# Substitutions in a minibinder against TodT

The starting design is a 63-residue minibinder that lays two helices against the response regulator protein TodT from Burkholderiaceae. The target sequence may cover just one domain of the protein.

Target sequence: MPVPAKIVCVIDDEPSVRRSTGALIRSLGWGAAFFSSAEGFMAHPSNSDYDCLICDIALEAISGVELLRQLRAAGLHTPCIFVTAHATPHCREEARQHGAVCILDKPVDPDDLVGWLSRVLNTAS

Starting design: SFMRKLRRFLRFSRFVLLELGLLIEEQIEKMPEDPEGAAAAIEEAIKEAIQTIKDFYNNFVKP

Structure prediction before any mutation:
């Protein structure tokens, strides 16, 4: 059986972040999917099919941390990497409590992101 | 360090340009049948590639 393609979902309201992060993911040989809002992601019928989420914390209506809380409450355990411009200690603790893989500060070091993606995707089967 | 980020940026930029080249080849094959459509697709792809490279620099390299 061939190895299934890994798909990483980028949830960020900035088109520039979706574009650059998506291209980075594709340059590593993985698939990329995109949502501009937490609501759009939650409404998608196959939102349980992604191998990892890269999610901005500061989303408009539903924050990234609130999105993760709702996913976990619904029984979805998809690995989630948060990105943020300003990570408060409270925000970090909430993300940890809901099982985030990590929180990366903007501007994100691309090697750090690649390293975390590799750990998540190469250990998931 | 800045040099490590710059090195990754250059490799990334090469990937984007290679993808652009493949898209351009695809449009060249369509050109006899739809030359205006192929030209428009190439122009849009060039703009998208440039923007992607700029966005990477701004999001991952720029201090």
């Amino acid at each position: 059986m061939p190895v299934p393609a890994k798909i990483v979902c980028v949830i960020d309201d900035e088109p520039s972040v979706r574009r650059s992060t998506g291209a980075l993911i594709r340059s590593l040989g993985w698939g990329a999917a995109f949502f501009s809002s937490a609501e759009g992601f939650m409404a998608h019928p196959s939102n349980s099919d992604y191998d990892c989420l890269i999610c901005d914390i500061a989303l408009e209506a539903i924050s990234g941390v609130e999105l993760l809380r709702q996913l976990r409450a619904a029984g979805l355990h998809t690995p989630c990497i948060f990105v943020t411009a300003h990570a408060t200690p409270h925000c970090r603790e909430e993300a940890r409590q809901h099982g985030a893989v990590c929180i990366l500060d903007k501007p994100v070091d691309p090697d750090d992101l690649v390293g975390w993606l590799s750990r998540v995707l190469n250990t998931a089967s | 360090s800045f040099m490590r980020k710059l090195r990754r940026f250059l490799r990334f930029s090469r990937f984007v340009l290679l993808e652009l080249g493949l898209l351009i080849e695809e449009q060249i094959e369509k050109m006899p049948e739809d030359p205006e459509g192929a030209a428009a697709a190439i122009e849009e792809a060039i703009k998208e590639a440039i923007q992607t490279i700029k966005d990477f620099y701004n999001n991952f390299v720029k201090p």

From helix 1, binder Arg4 and Arg8 reach the acidic patch at target Asp109 and Asp111. Binder Phe12 and Phe15 lie along target Ala23, Leu24, Arg26 and Ser27, and binder Glu19 pairs with that arginine. From helix 2, binder Glu48, Gln51, Thr52 and Asp55 surround target Arg19. Binder Asn59 hydrogen-bonds to target Ser16 and Ser20, while binder Phe56 and Phe60 cover a largely nonpolar surface around target Pro110.

All structures and effects on binding here are computed rather than measured, reflecting how a structure prediction model rates each interface. Each variant is built on the running best and compared with it.

## 1. R4K+D55H

R4K+D55H is predicted to weaken binding greatly, so the starting design remains the running best. Binder Arg4 forms salt bridges with target Asp109 and Asp111, and binder Asp55 forms one with target Arg19. Lysine keeps the positive charge, but histidine gives up the negative one. Either change could matter, and the variant cannot be placed reliably on the target.

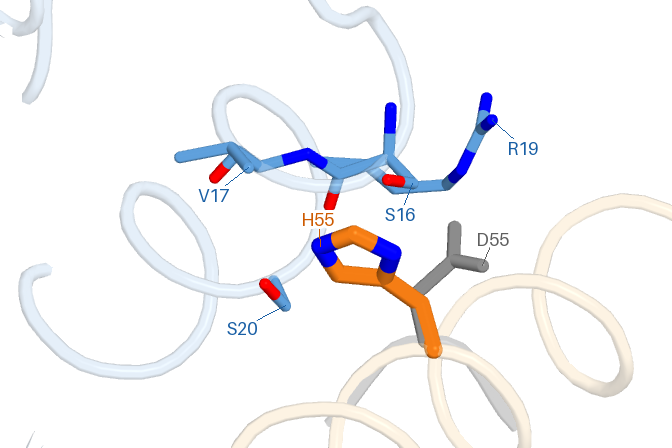
Binder D55H overlaid on the earlier pose near target Ser16, Val17, Arg19 and Ser20, with the old side chain gray, the new one orange and target residues blue. Only one of the repeated predictions is pictured each time, with dashes for its possible hydrogen bonds; the description keeps to bonds found in a majority of the models.

## 2. L22E

With L22E, computed binding goes up, and the substitution is carried forward. Neither leucine nor glutamate at this helix 1 position keeps in contact with the target, so the contacts do not explain the gain.

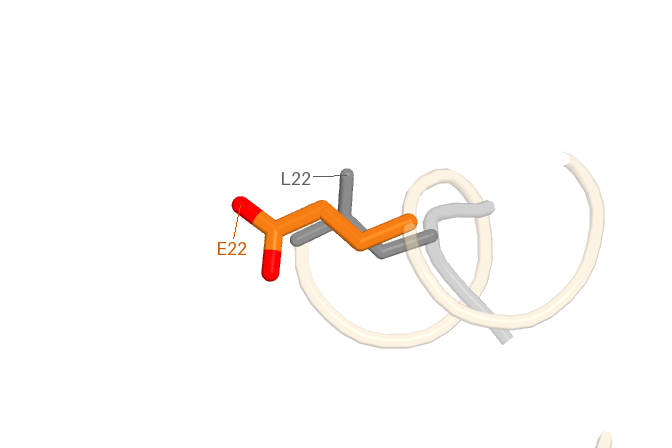
Binder L22E, with no target residue close enough to draw.

## 3. F15L

F15L is far inferior by the score and is dropped. Binder Phe15 rests against target Arg26 and Ser27, whereas the leucine variant has no dependable binding position. A flat aromatic ring can lie along an arginine side chain, which the smaller, branched leucine probably does less well.

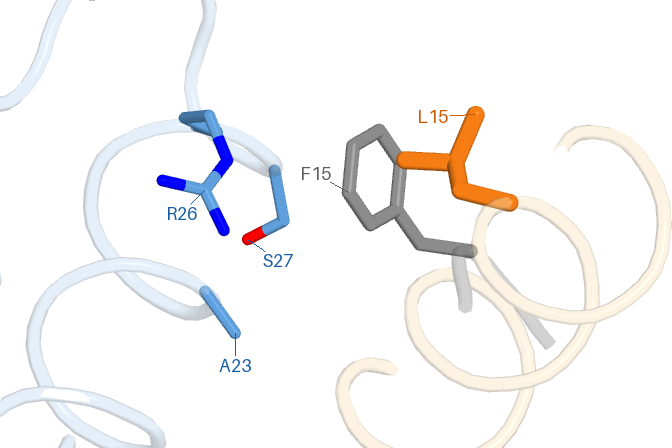
Binder F15L beside target Ala23, Arg26 and Ser27.

## 4. F12V+F56S

F12V+F56S is predicted to strengthen binding greatly and becomes the running best. Binder Val12 keeps the contacts that phenylalanine makes with target Ala23 and Leu24. Binder Ser56 only grazes target Ser20 and Ala23, giving up the ring's packing against target Leu24 and Pro110.

Meanwhile, binder Arg8 and Phe60 both gain contact with target Leu24, and Phe60 leaves target Val108. Removing bulk may let the helices settle more comfortably, though neither substitution can be credited alone.

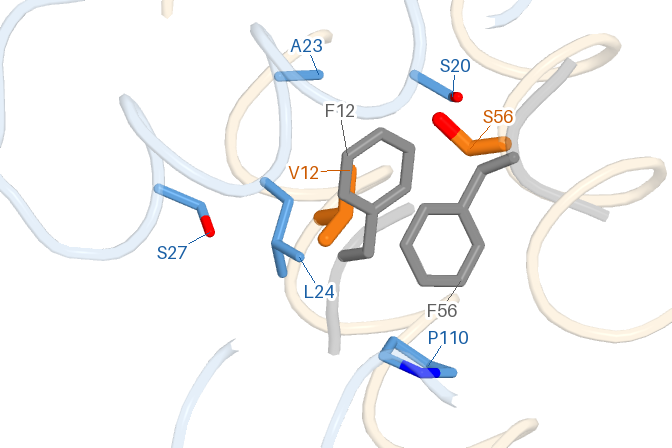
Binder F12V+F56S with target Ser20, Ala23, Leu24, Ser27 and Pro110.

## 5. R8L+F60D

Computed binding falls sharply with R8L+F60D, and the pair is discarded. In the running best, binder Arg8 pairs with target Asp111, and binder Phe60 covers target Ser20, Leu24 and Pro110. The variant's placement is uncertain, but leucine cannot form the salt bridge, and burying aspartate against nonpolar groups is likely to be costly.

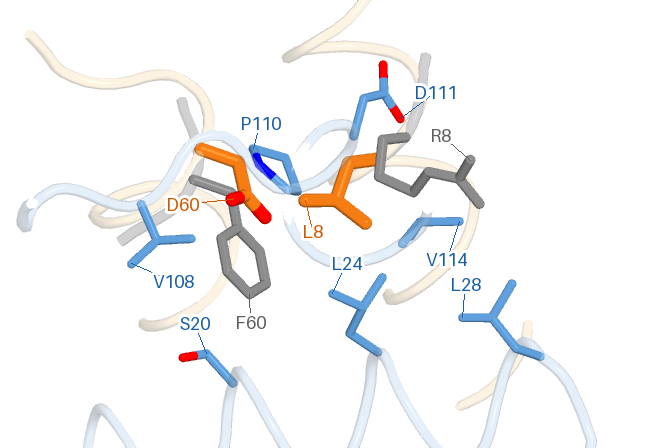
Binder R8L+F60D overlaid on the earlier pose, near target residues including Leu24, Pro110 and Asp111.

## 6. R11I+E44D

R11I+E44D is superior by the score, and both substitutions are kept. Binder positions 11, on helix 1, and 44, on helix 2, make no lasting target contact before or after. The contacts therefore show neither why the pair helps nor which member matters.

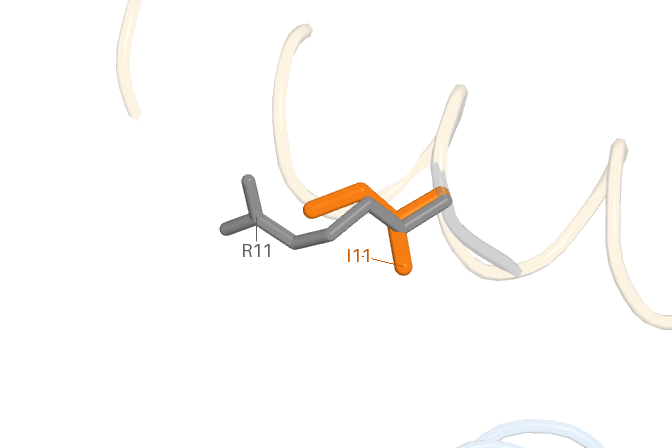
Binder R11I, with no target residue within drawing range.

## 7. M31N

M31N sends computed binding far down and is not kept. Binder Met31, on helix 1, has no stable contact with the target, yet the asparagine variant cannot be positioned with confidence. The effect may be indirect, since asparagine favors helices less than methionine and offers less nonpolar surface for the binder's own packing.

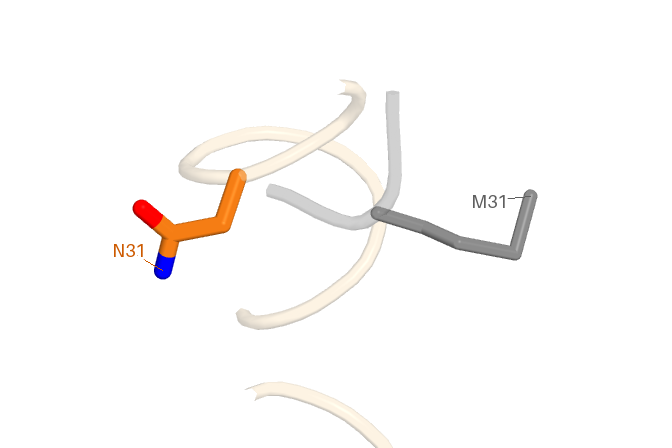
Binder M31N overlaid on the earlier pose, with no target residue near enough to show.

## 8. D55G+N59Q

D55G+N59Q is predicted to weaken binding substantially, leaving the running best unchanged. Binder Gly55 loses the aspartate's salt bridge to target Arg19. Binder Gln59 merely brushes the surface where asparagine hydrogen-bonds to target Ser20 and the backbone of target Ser16. New backbone hydrogen bonds from binder positions 55 and 56 to target Ser20 apparently do not compensate, and glycine may also loosen helix 2.

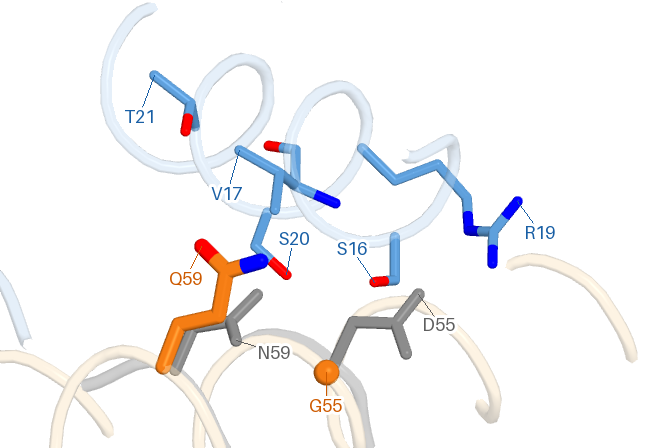
Binder D55G+N59Q with target Ser16, Val17, Arg19, Ser20 and Thr21.

## 9. F15L+T52D

By the score, F15L+T52D is much inferior, and it is set aside. Binder Leu15 still meets target Arg26 and Ser27. Binder Asp52 keeps the threonine's contact with target Arg19 and adds salt bridges to both arginines. Since F15L also fares badly alone, the missing ring is a plausible cause, while the effect of T52D remains unknown.

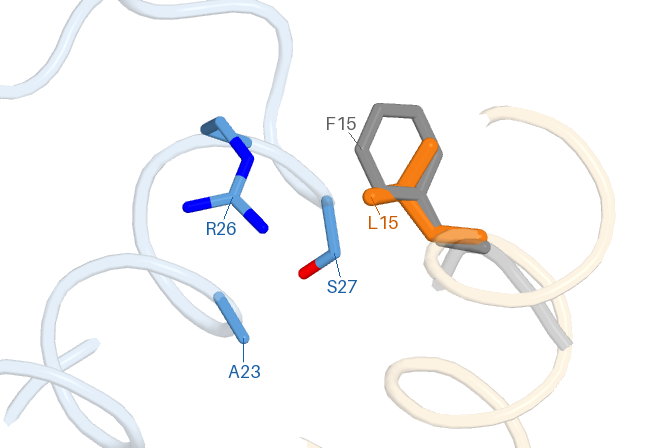
Binder F15L with target Ala23, Arg26 and Ser27.

## 10. V16L+E48D

V16L+E48D leaves computed binding about the same and is not adopted. Binder Leu16 sits against target Ala23, which valine only just reaches. Binder Asp48, shorter than glutamate, loses the salt bridge to target Arg19, and binder Asp55 also loses its packing against that arginine. These changes may offset each other, or each may matter little.

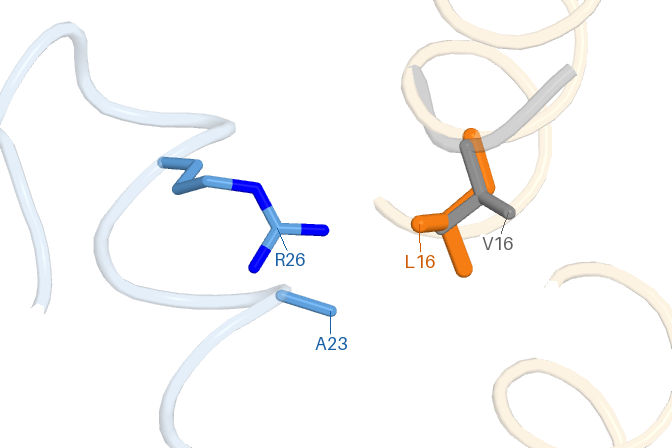
Binder V16L near target Ala23 and Arg26.

## 11. V12H+S56I

A large drop in computed binding follows V12H+S56I, so neither substitution is retained. Binder His12 keeps the valine's contact with target Leu24 but loses target Ala23, while binder Ile56 meets target Ser20 and Ala23 more fully than serine does.

Elsewhere, binder Phe60 gains target Thr21 and Val108, but binder Arg8 and Asn59 lose packing and binder Glu48 loses its salt bridge. The polar histidine may suit this nonpolar spot poorly, although its effect is not isolated.

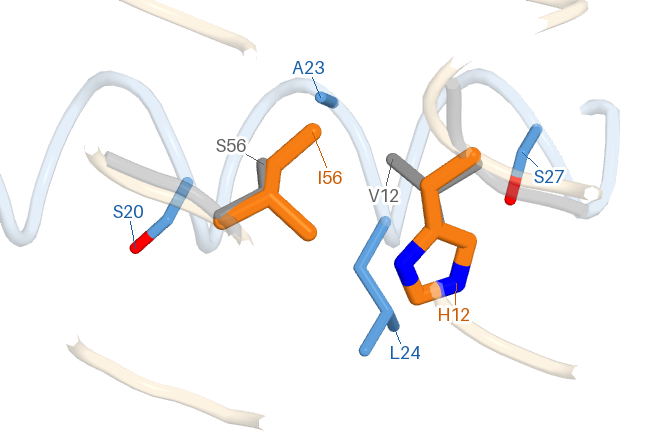
Binder V12H+S56I with target Ser20, Ala23, Leu24 and Ser27.

## 12. F15Q+E48D

F15Q+E48D is far inferior by the score and goes no further. It removes the binder's ring from target Arg26 and Ser27 and shortens the acid that pairs with target Arg19, and no reliable complex emerges. Because E48D is tolerated alongside V16L, losing binder Phe15 is the likelier cause.

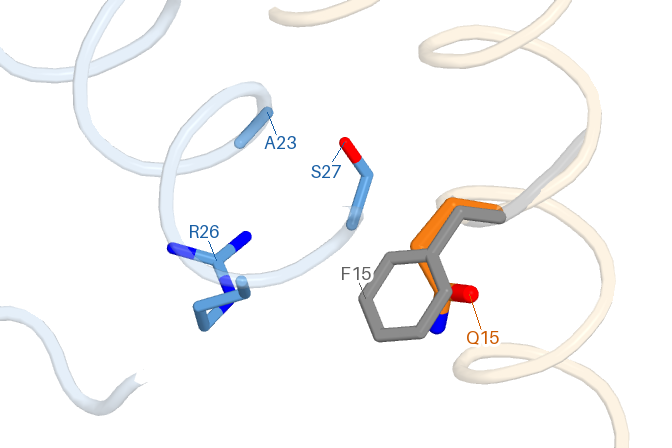
Binder F15Q overlaid on the earlier pose beside target Ala23, Arg26 and Ser27.

## 13. R8M+F60I

R8M+F60I is predicted to weaken binding severely, and the running best stands. Binder Met8 lies against target Leu24, Pro110, Asp111 and Val114 but lacks the arginine's salt bridge. Binder Ile60 holds only target Pro110, where phenylalanine also reaches target Ser20 and Leu24. The lost charge and ring seem to outweigh any new packing, including that of binder Lys5 against target Pro110.

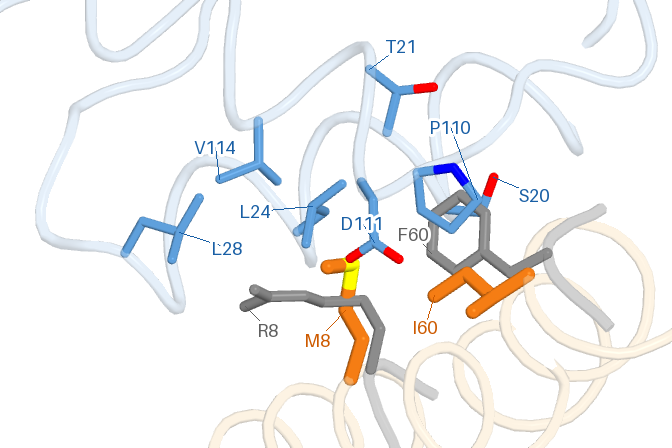
Binder R8M+F60I among target residues including Ser20, Leu24, Pro110, Asp111 and Val114.

## 14. E29K+S56F

E29K+S56F is predicted to strengthen binding and becomes the running best. Binder position 29, on helix 1, has no persistent target contact with either side chain. The restored binder Phe56 presses against target Ser20 and Leu24, replacing the serine's glancing contacts.

Binder Phe60 trades target Leu24 for Thr21 and Val108, binder Lys5 gains target Pro110, and binder Asp55 and Asn59 lose some packing. The ring may fit better now that binder position 12 is small, but E29K could also contribute.

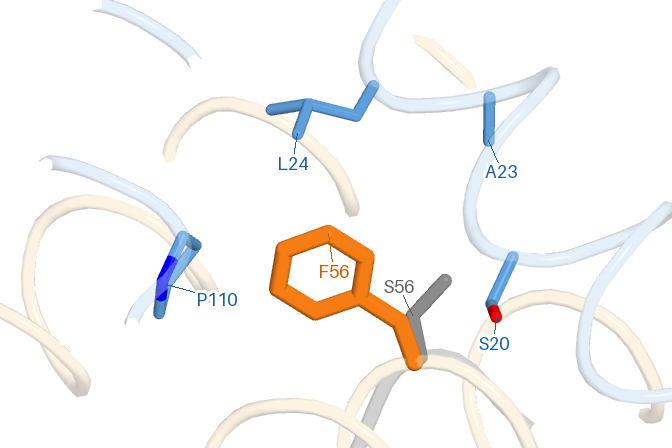
Binder S56F with target Ser20, Ala23, Leu24 and Pro110.

## 15. D55E+F60D

Computed binding goes down steeply with D55E+F60D, which is rejected. Binder Asp55 pairs with target Arg19, and glutamate keeps that charge on a longer side chain. F60D looks more disruptive, putting a charge where the ring meets target Val108, Pro110 and Leu113. With no trustworthy placement for the variant, this remains an inference.

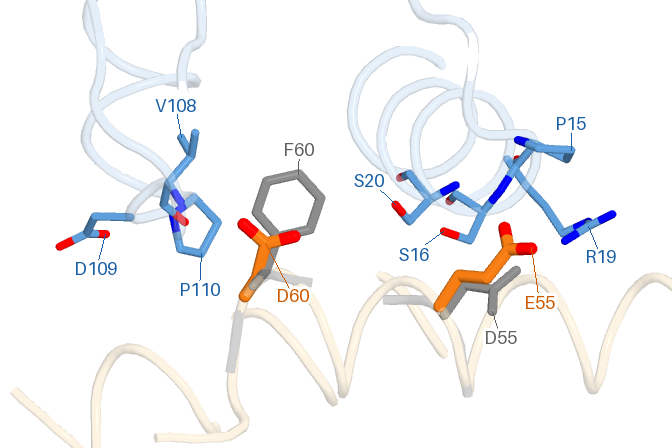
Binder D55E+F60D overlaid on the earlier pose, near target residues including Arg19, Ser20, Val108 and Pro110.

## 16. E48W+F56Q

E48W+F56Q proves much inferior by the score and is left behind. Tryptophan cannot reproduce the salt bridge from binder Glu48 to target Arg19, and glutamine puts a polar amide where binder Phe56 covers target Ser20 and Leu24. Either could explain why the model finds no convincing arrangement.

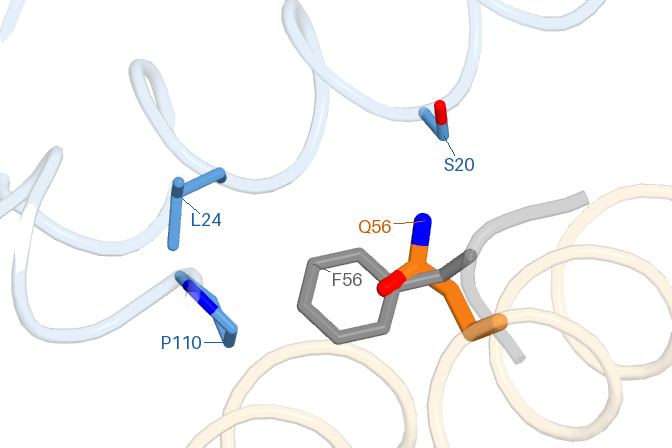
Binder F56Q overlaid on the earlier pose near target Ser20, Leu24 and Pro110.

## 17. T52V+F60Y

T52V+F60Y is roughly level by the score, so the running best is unchanged. Binder Val52 touches target Arg19, as the similarly shaped threonine does. Binder Tyr60 preserves most of the phenylalanine's packing and hydrogen-bonds to target Thr21, while binder Glu48 loses its salt bridge. Conserving side-chain shape probably explains the tolerance.

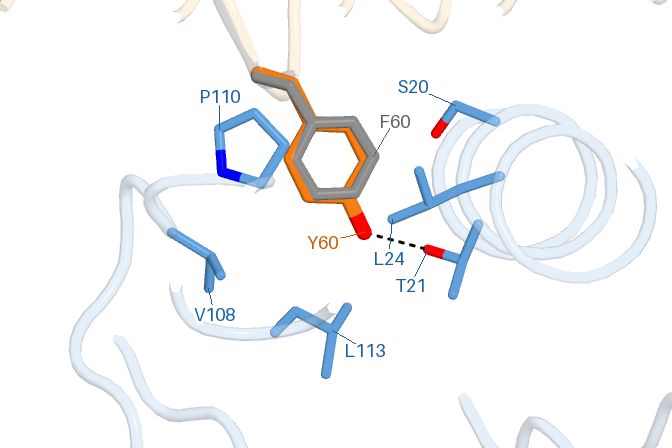
Binder F60Y with target Ser20, Thr21, Leu24, Val108, Pro110 and Leu113.

## 18. R8E+F60V

R8E+F60V is predicted to weaken binding greatly and is not carried forward. Binder Arg8 pairs with target Asp111, which glutamate would be expected to repel. Valine is probably too small to span the site of binder Phe60, from target Ser20 to Leu113. The variant has no well-defined placement, and the two effects cannot be separated.

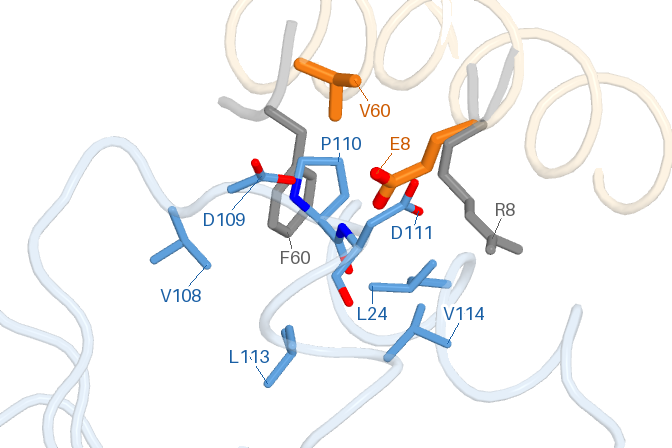
Binder R8E+F60V overlaid on the earlier pose, near target residues including Pro110, Asp111 and Leu113.

## The best design

Variant 14 is the overall best, far superior to the start by the score and with a confidently predicted interface. It carries R11I+F12V+L22E+E29K+E44D, with binder position 56 back at phenylalanine. Of the changed residues, only Val12 steadily contacts the target.

Final design: SFMRKLRRFLIVSRFVLLELGELIEEQIKKMPEDPEGAAAAIEDAIKEAIQTIKDFYNNFVKP

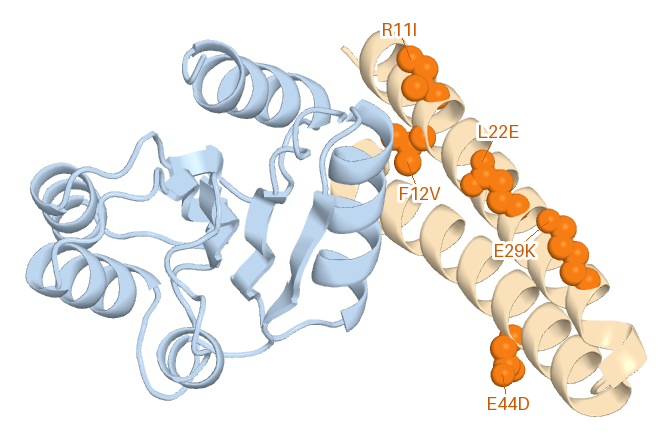
The final complex, with the target pale blue, the binder pale orange and side chains that differ from the start as orange spheres.

## What this target wants from a binder

The predictions favor aromatic packing flanked by complementary charges. The clearest case is binder Phe15 against target Arg26 and Ser27. Paired substitutions also point to phenylalanine or tyrosine at binder position 60, against target Val108, Pro110 and Leu113, and to a compact Val12 alongside binder Phe56 over target Leu24.

Around this core, the favored design sets binder Arg4 and Arg8 against target Asp111, binder Glu19 against target Arg26, and binder Asp55 against target Arg19. Binder Asn59 supplies hydrogen bonds to target Ser16 and Ser20. The salt bridge from binder Glu48 appears more dispensable.

The predictions disfavor losing the ring at binder position 15 or 60, removing the positive charge at 8 or the negative charge at 55, and placing asparagine at 31. Only F15L and M31N among these are tested alone, so the other cautions are less certain.